Reading a minibinder's interface with a tyrosine--tRNA ligase domain

The surface our binder covers combines an acidic helix, a hydrophobic patch and nearby lysines. It belongs to a Bacteroidota protein, the tyrosine--tRNA ligase SYY-like C-terminal domain-containing protein. The binder, 90 residues long, meets it with its first and third helices.

Target sequence: MNIEERDLLDIFEGVPQFDIAKSDLEPGIQIIDLLAQKSKVFQSNGEARRMLQSNAVSINKLKVTADKVLKLDDLIKGKYILVQKGKKNYFLLKVV

Starting binder: SEEEREFRKRGKPELFFRVMDEIDEIFSEVVKENGYDHVLTDNDIRKLEERVEEKKKKLKKSGYPSAARVVKVFREEMVKKRRAEAKDDQ

Structure prediction before any mutation:
Amino acid sequence: MNIEERDLLDIFEGVPQFDIAKSDLEPGIQIIDLLAQKSKVFQSNGEARRMLQSNAVSINKLKVTADKVLKLDDLIKGKYILVQKGKKNYFLLKVV
Amino acid sequence: SEEEREFRKRGKPELFFRVMDEIDEIFSEVVKENGYDHVLTDNDIRKLEERVEEKKKKLKKSGYPSAARVVKVFREEMVKKRRAEAKDDQ
Repeated sequence: MNIEERDLLDIFEGVPQFDIAKSDLEPGIQIIDLLAQKSKVFQSNGEARRMLQSNAVSINKLKVTADKVLKLDDLIKGKYILVQKGKKNYFLLKVV
Repeated sequence: SEEEREFRKRGKPELFFRVMDEIDEIFSEVVKENGYDHVLTDNDIRKLEERVEEKKKKLKKSGYPSAARVVKVFREEMVKKRRAEAKDDQ
């Protein structure tokens, strides 16, 4: 299935976006490190852990827990991760 | 106007996620009707596609054909993940 990058970027124009190094994902990355260290979706590891433990975080429309390890196979079209924090806070991670 | 332009920008992700939530609700109804260990059949997928097409038409009428195209990709991923999840339960 071919998704056009322009279509995704059009939908998420105005949503906070973070660039993630591909080299950070290749060995696998802990979800807390991704969301609090490699991006600023959360301000701290503690904040991220609490939200993940309360089942308030989704990756690509799937709820995830703090033990989730993301790999390249988790990327949308090899480039994107959609993050939902709570009910209405959306973030786009772009792998570069 | 600039206010209308800014509203359109902010509204696109919310509309997309709202449609995806509605699709999740449709999928959950199919699973509930058939039980927790239900494997999606071709008929289940066809029923899902019919209901999803109505949501996609709403996106196109609202001027978001790009959102309708992306919804299609995410629906296909949702079905694939549900079939993989059911397989792992066996």

Every structure and verdict here is computed, and none has been checked by experiment. Each mutant is made from the running best, initially the starting binder, and its replacements carry forward only if it ranks higher. Replacements always refer to the binder.

Problem. What happens to binding with E to D at position 14, D to S at 21, S to N at 66 and F to V at 74?

Solution. It probably deteriorates. Binder D21 originally pairs with target K61, S66 hydrogen-bonds to target D10, and F74 rests against target I76 and L82. The mutant cannot be placed reliably, and we cannot single out a cause.

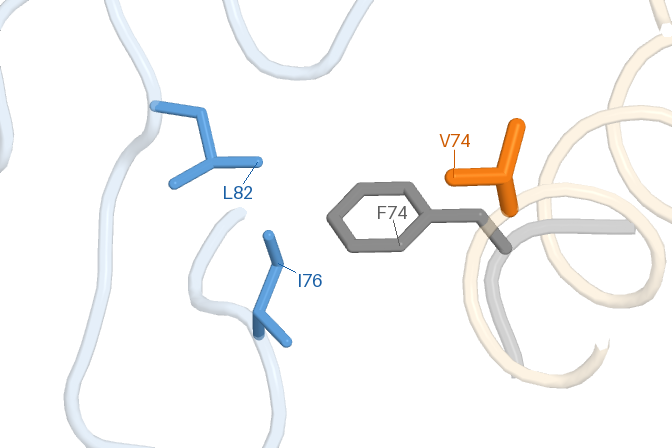
F to V at position 74, overlaid on the earlier pose near target I76 and L82, with old side chains gray, new ones orange and target residues blue. Only one of the repeated predictions is pictured each time, with dashes for its possible hydrogen bonds; the text goes by what most predictions agree on, which may be fewer bonds.

Problem. How does a mutant with F to Y at position 17, D to S at 21, V to A at 73 and K to I at 81 fare?

Solution. It is predicted to fare worse, with no dependable pose. Binder F17 normally lies against target F12, K61 and Y90. Serine again removes the charge facing target K61, a suspect we have not isolated.

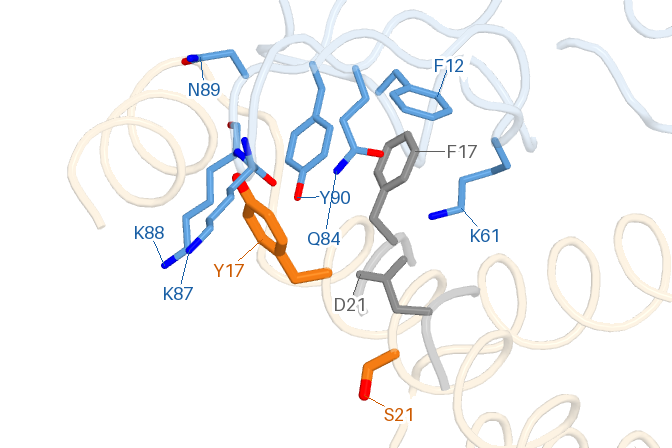
F to Y at position 17 and D to S at 21, overlaid on the earlier pose near target F12, K61 and Y90.

Problem. Judge K to Y at position 12: does binding drop?

Solution. No, it is predicted to hold steady. Tyrosine gives up the salt bridge to target D10 and only grazes target I11. New contacts, including a salt bridge from binder K72 to target E4, may compensate. We keep the lysine.

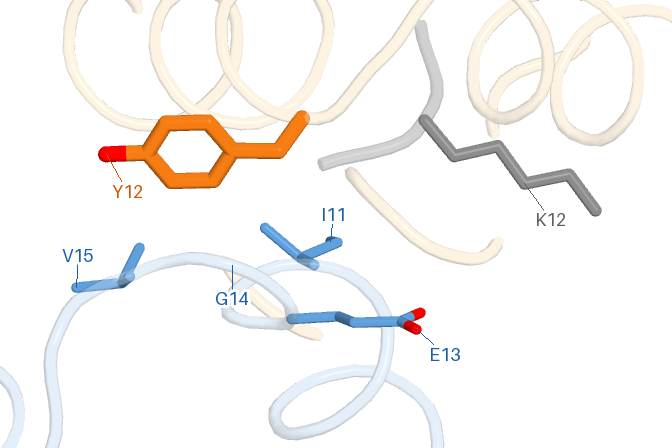
K to Y at position 12 near target I11 and E13, with the old binder overlaid on the new pose.

Problem. May I ask whether S to Y at position 66 is favourable?

Solution. No, the prediction is unfavourable, and the pose becomes uncertain. Serine sits against target D7 and hydrogen-bonds to D10. A rigid, uncharged ring may fit poorly beside these carboxylates.

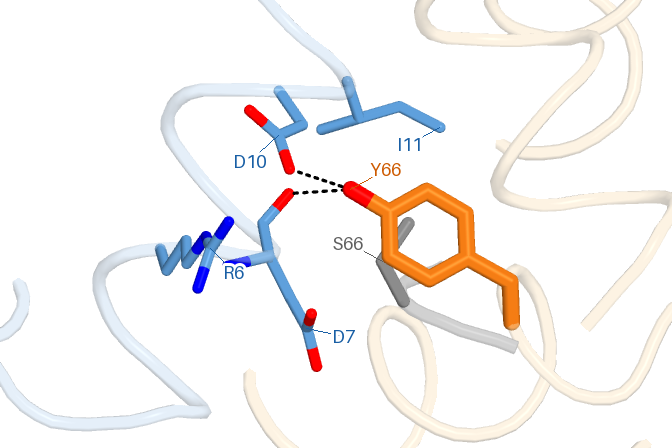
S to Y at position 66 beside target D7 and D10.

Problem. How would F to A at position 17, M to A at 20, D to I at 44 and A to V at 67 change the interaction?

Solution. They would likely weaken it. No convincing pose emerges. The alanines strip away side chains that cover target F12, K61 and Y90, which plausibly matters, though the other replacements may contribute.

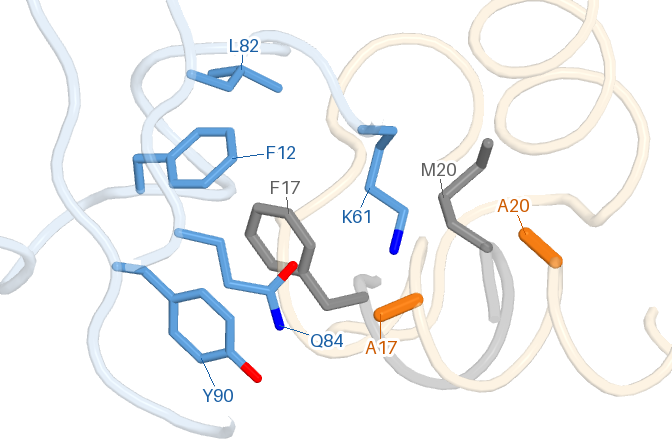
F to A at position 17 and M to A at 20, overlaid on the earlier pose near target F12, K61 and Y90.

Problem. What happens with K to E at position 9, E to N at 14, D to N at 21 and A to L at 67?

Solution. Binding probably deteriorates. Binder A67 starts against target I11, and asparagine cannot reproduce the salt bridge from binder D21 to target K61. Without a trustworthy pose, the cause stays open.

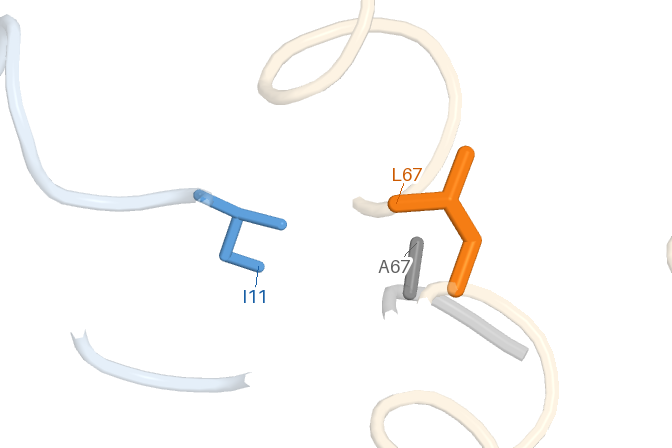
A to L at position 67 beside target I11.

Problem. How does a mutant with L to I at position 40, V to L at 73, F to Y at 74 and E to Y at 77 fare?

Solution. It is predicted to fare better, and becomes the running best. Binder positions 73 and 77 previously lack stable contacts. Now L73 reaches target E4 and K77, while Y77 covers target N60, L75 and I76. The ring at 74 trades target I76 and L82 for K61, and loop position 40 stays uninvolved. Broader packing may explain the shared gain.

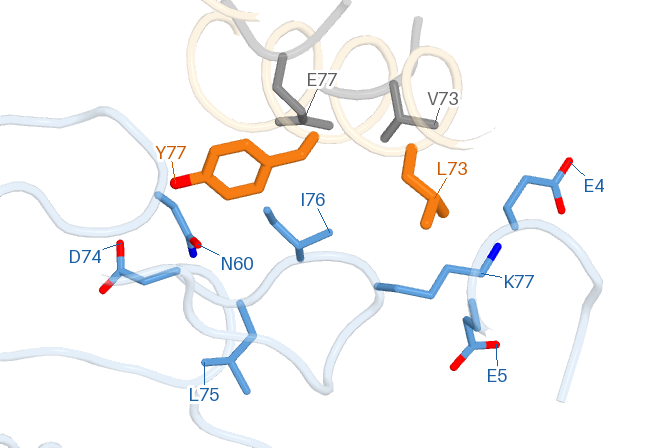
V to L at position 73 and E to Y at 77 near target E4, N60, L75, I76 and K77.

Problem. Judge Y to E at position 74: does binding drop?

Solution. Yes, it is predicted to drop, leaving no reliable pose. Glutamate might seem a natural partner for target K61, but the tyrosine's packing against that lysine is apparently worth more than an added charge.

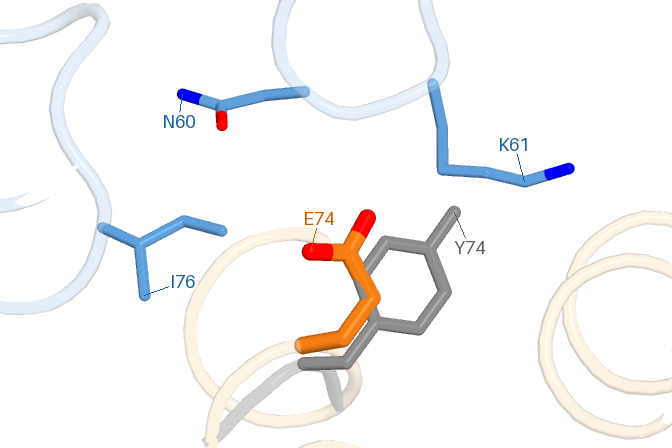
Y to E at position 74, overlaid on the earlier pose near target N60, K61 and I76.

Problem. Could you say whether A to D at position 67 is favourable?

Solution. No, it is predicted to be strongly unfavourable, and placement becomes doubtful. Alanine only brushes target I11. Aspartate would put a negative charge beside that hydrophobic residue, on an already acidic helix.

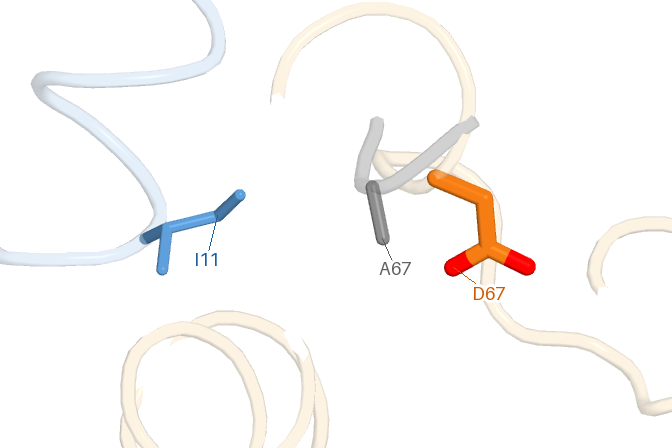
A to D at position 67, overlaid on the earlier pose beside target I11.

Problem. How would F to E at position 17 change the interaction?

Solution. It likely wouldn't change its strength much. The ring's contacts with target F12, K61, Q84 and Y90 vanish, and glutamate finds no lasting partner. However, the binder shifts, bringing its F16 and M20 against target Y90, perhaps in compensation. We keep the phenylalanine.

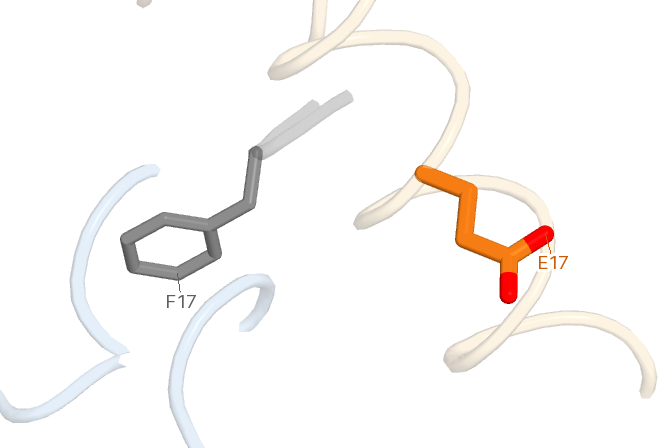
F to E at position 17, with the old binder overlaid on the new pose and no target residue close enough to draw.

Problem. What happens with M to I at position 20, L to A at 73 and Y to E at 77?

Solution. Binding probably deteriorates, and the model cannot settle on a pose. Two replacements remove the side chains that reach target E4, N60 and L75 through K77. The third alters the methionine against target K61 and L82, so any could be responsible.

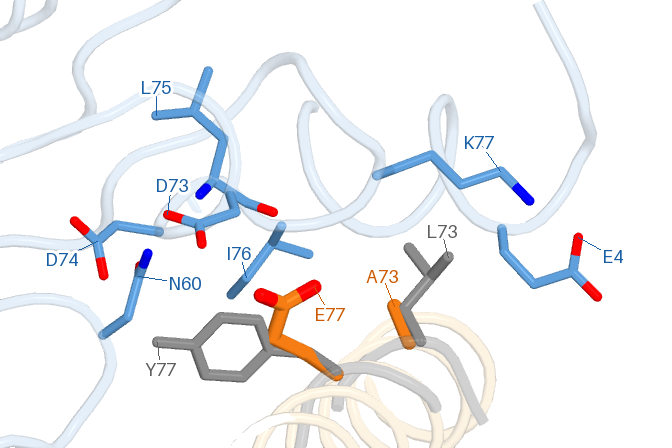
Y to E at position 77 and L to A at 73, overlaid on the earlier pose near target E4, L75, I76 and K77.

Problem. How does a mutant with E to Y at position 6, K to R at 12 and S to K at 66 fare?

Solution. It is predicted to fare better, and all three carry forward. Binder R12 retains the salt bridge to target D10 and adds a hydrogen bond to its backbone. Binder K66 still touches target D7 and also pairs with D10, while Y6 makes no lasting contact. Positive charge plausibly suits this acidic helix, though no replacement is tested alone.

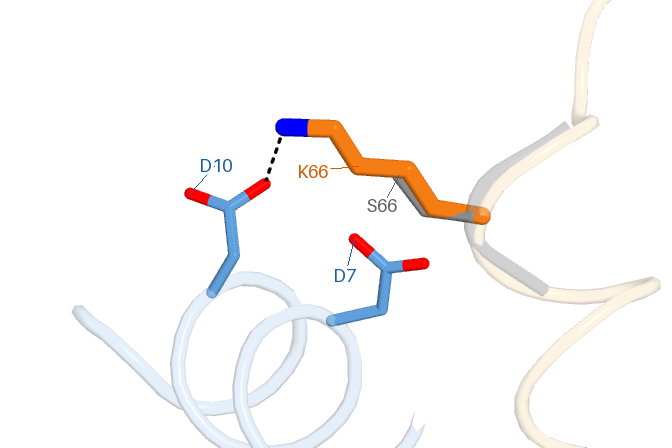
S to K at position 66 beside target D7 and D10.

Problem. Judge A to Y at position 67: does binding drop?

Solution. No, it is predicted to climb sharply, giving a new running best. The ring lies against target I11, which alanine scarcely reaches. Binder F16 also gains target L8 and L82, although binder M20 loses L82. A broad aromatic face seems to complete the hydrophobic contact.

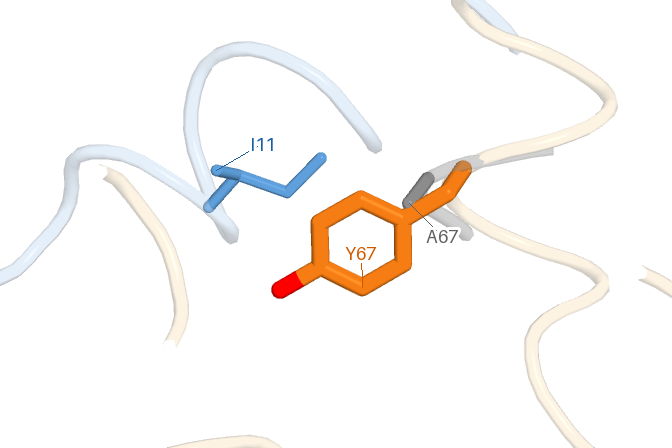
A to Y at position 67 beside target I11.

Problem. May I ask whether E to F at position 14, Y to W at 74, K to R at 80 and K to N at 81 are favourable together?

Solution. No, the prediction is strongly unfavourable, with no credible pose. In the running best, binder E14 pairs with target K88 and binder K81 with target D74. Neither salt bridge can survive, and tryptophan may also crowd target K61.

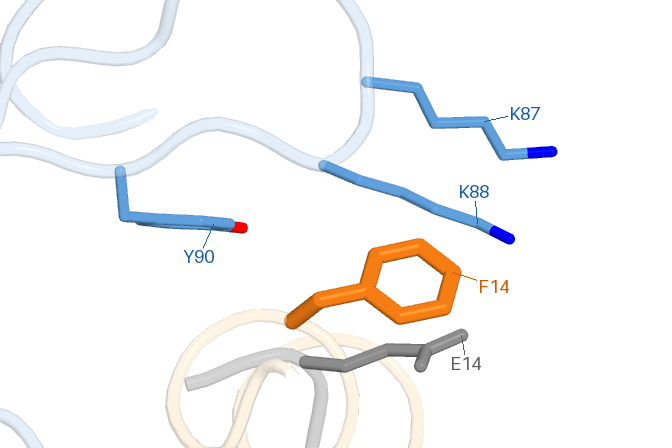
E to F at position 14 near target K87, K88 and Y90.

Problem. How would F to A at position 17 change the interaction?

Solution. It would likely weaken it greatly, and no firm pose remains. The ring now spans target F12, K61, L82, Q84 and Y90, which a methyl group cannot cover. Glutamate is tolerated earlier, but in a different binder that shifts, so the ring's importance may depend on context.

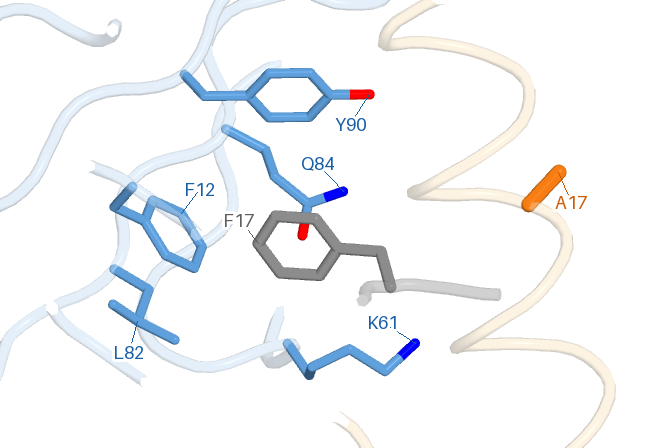
F to A at position 17, overlaid on the earlier pose near target F12, K61, L82, Q84 and Y90.

Problem. What happens with P to V at position 13, I to V at 45 and V to A at 71?

Solution. Binding probably deteriorates. Binder V13 keeps target F12 and Y90 while exchanging V15 for I11. Positions 45 and 71 have no stable target contact, so shrinking them may loosen the binder's own fold. The contacts alone don't settle it.

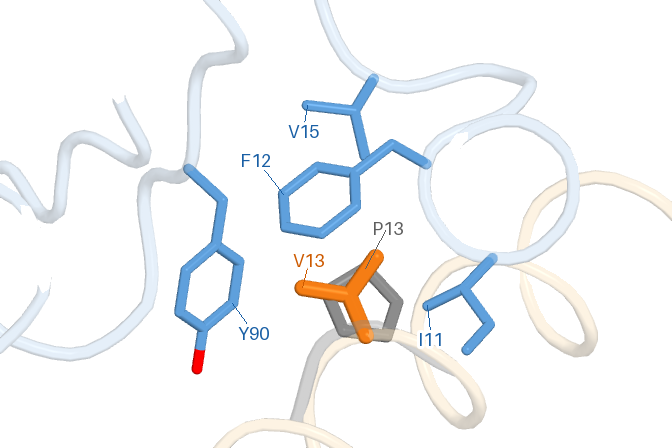
P to V at position 13 near target I11, F12, V15 and Y90.

Problem. How does a mutant with P to V at position 13, F to L at 27 and V to A at 70 fare?

Solution. It is predicted to fare about equally, so nothing carries forward. Binder V13 makes the same exchange, and A70 keeps target D7 and L8 but loses I11. This hints that valine at 13 does not by itself explain the previous decline.

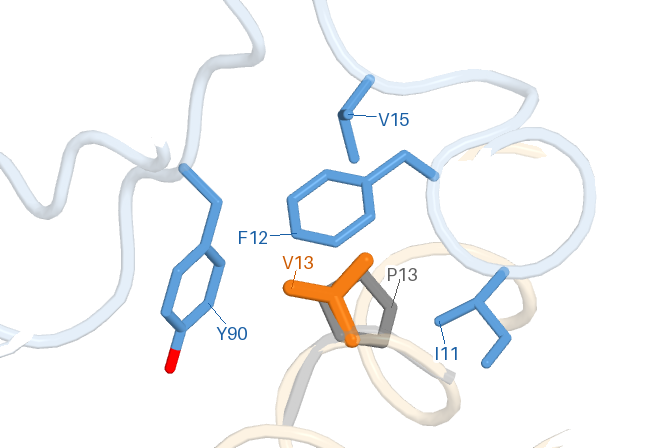
P to V at position 13 with target I11, F12, V15 and Y90.

Problem. Judge M to L at position 20: does binding drop?

Solution. Yes, it is predicted to drop steeply. Leucine still touches target K61, yet binder F16 loses target L82, K72 loses target E4, and L73 loses target L8. Perhaps the branched side chain disturbs how the helices sit, though these small changes hardly explain so large a fall.

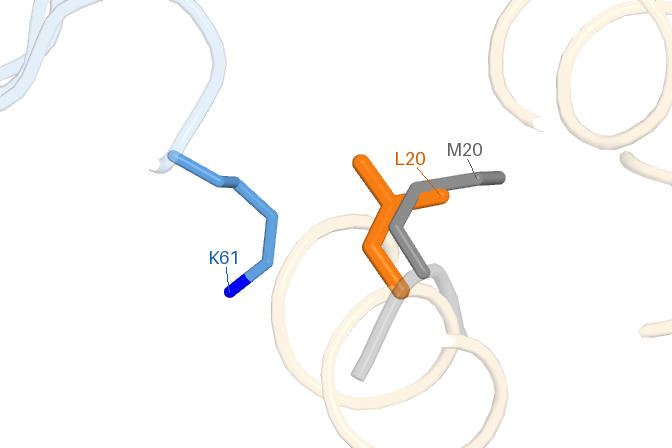
M to L at position 20 beside target K61.

The overall best is therefore the mutant that introduces tyrosine at position 67. It is predicted to bind far better than the start, with a confidently modelled interface. It carries Y6, R12, I40, K66, Y67, L73, Y74 and Y77.

Final binder: SEEERYFRKRGRPELFFRVMDEIDEIFSEVVKENGYDHVITDNDIRKLEERVEEKKKKLKKSGYPKYARVVKLYREYMVKKRRAEAKDDQ

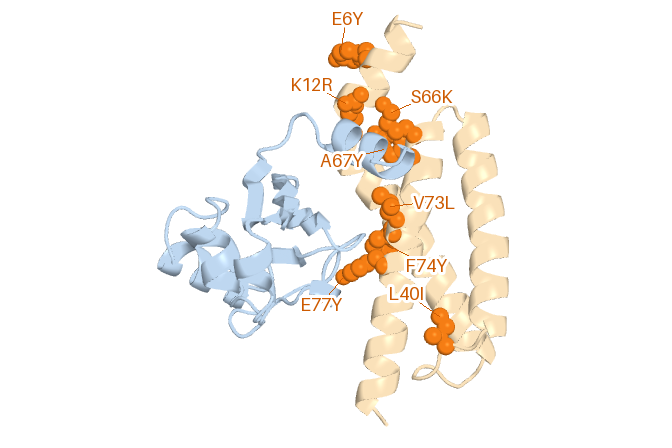
The whole final complex, target pale blue and binder pale orange, with side chains that differ from the start as orange spheres.

What, then, does this target want? The predictions favor hydrophobic cover over target L8, I11, F12, L82 and Y90, supplied by binder F16, F17 and Y67, with the last giving the clearest single gain. They favor methionine at binder position 20 and tyrosine at 74 against target K61, with L73 and Y77 extending the contact. Around this centre, they favor positive binder residues at 12, 66 and 69 facing target D7 and D10, and acidic ones at 14, 21 and 24 facing target K88 and K61, although the evidence for these charges comes mostly from grouped replacements or modelled contacts. They argue against acidic side chains at binder positions 67 and 74, tyrosine at 66, alanine at 17 and even the seemingly mild leucine at 20.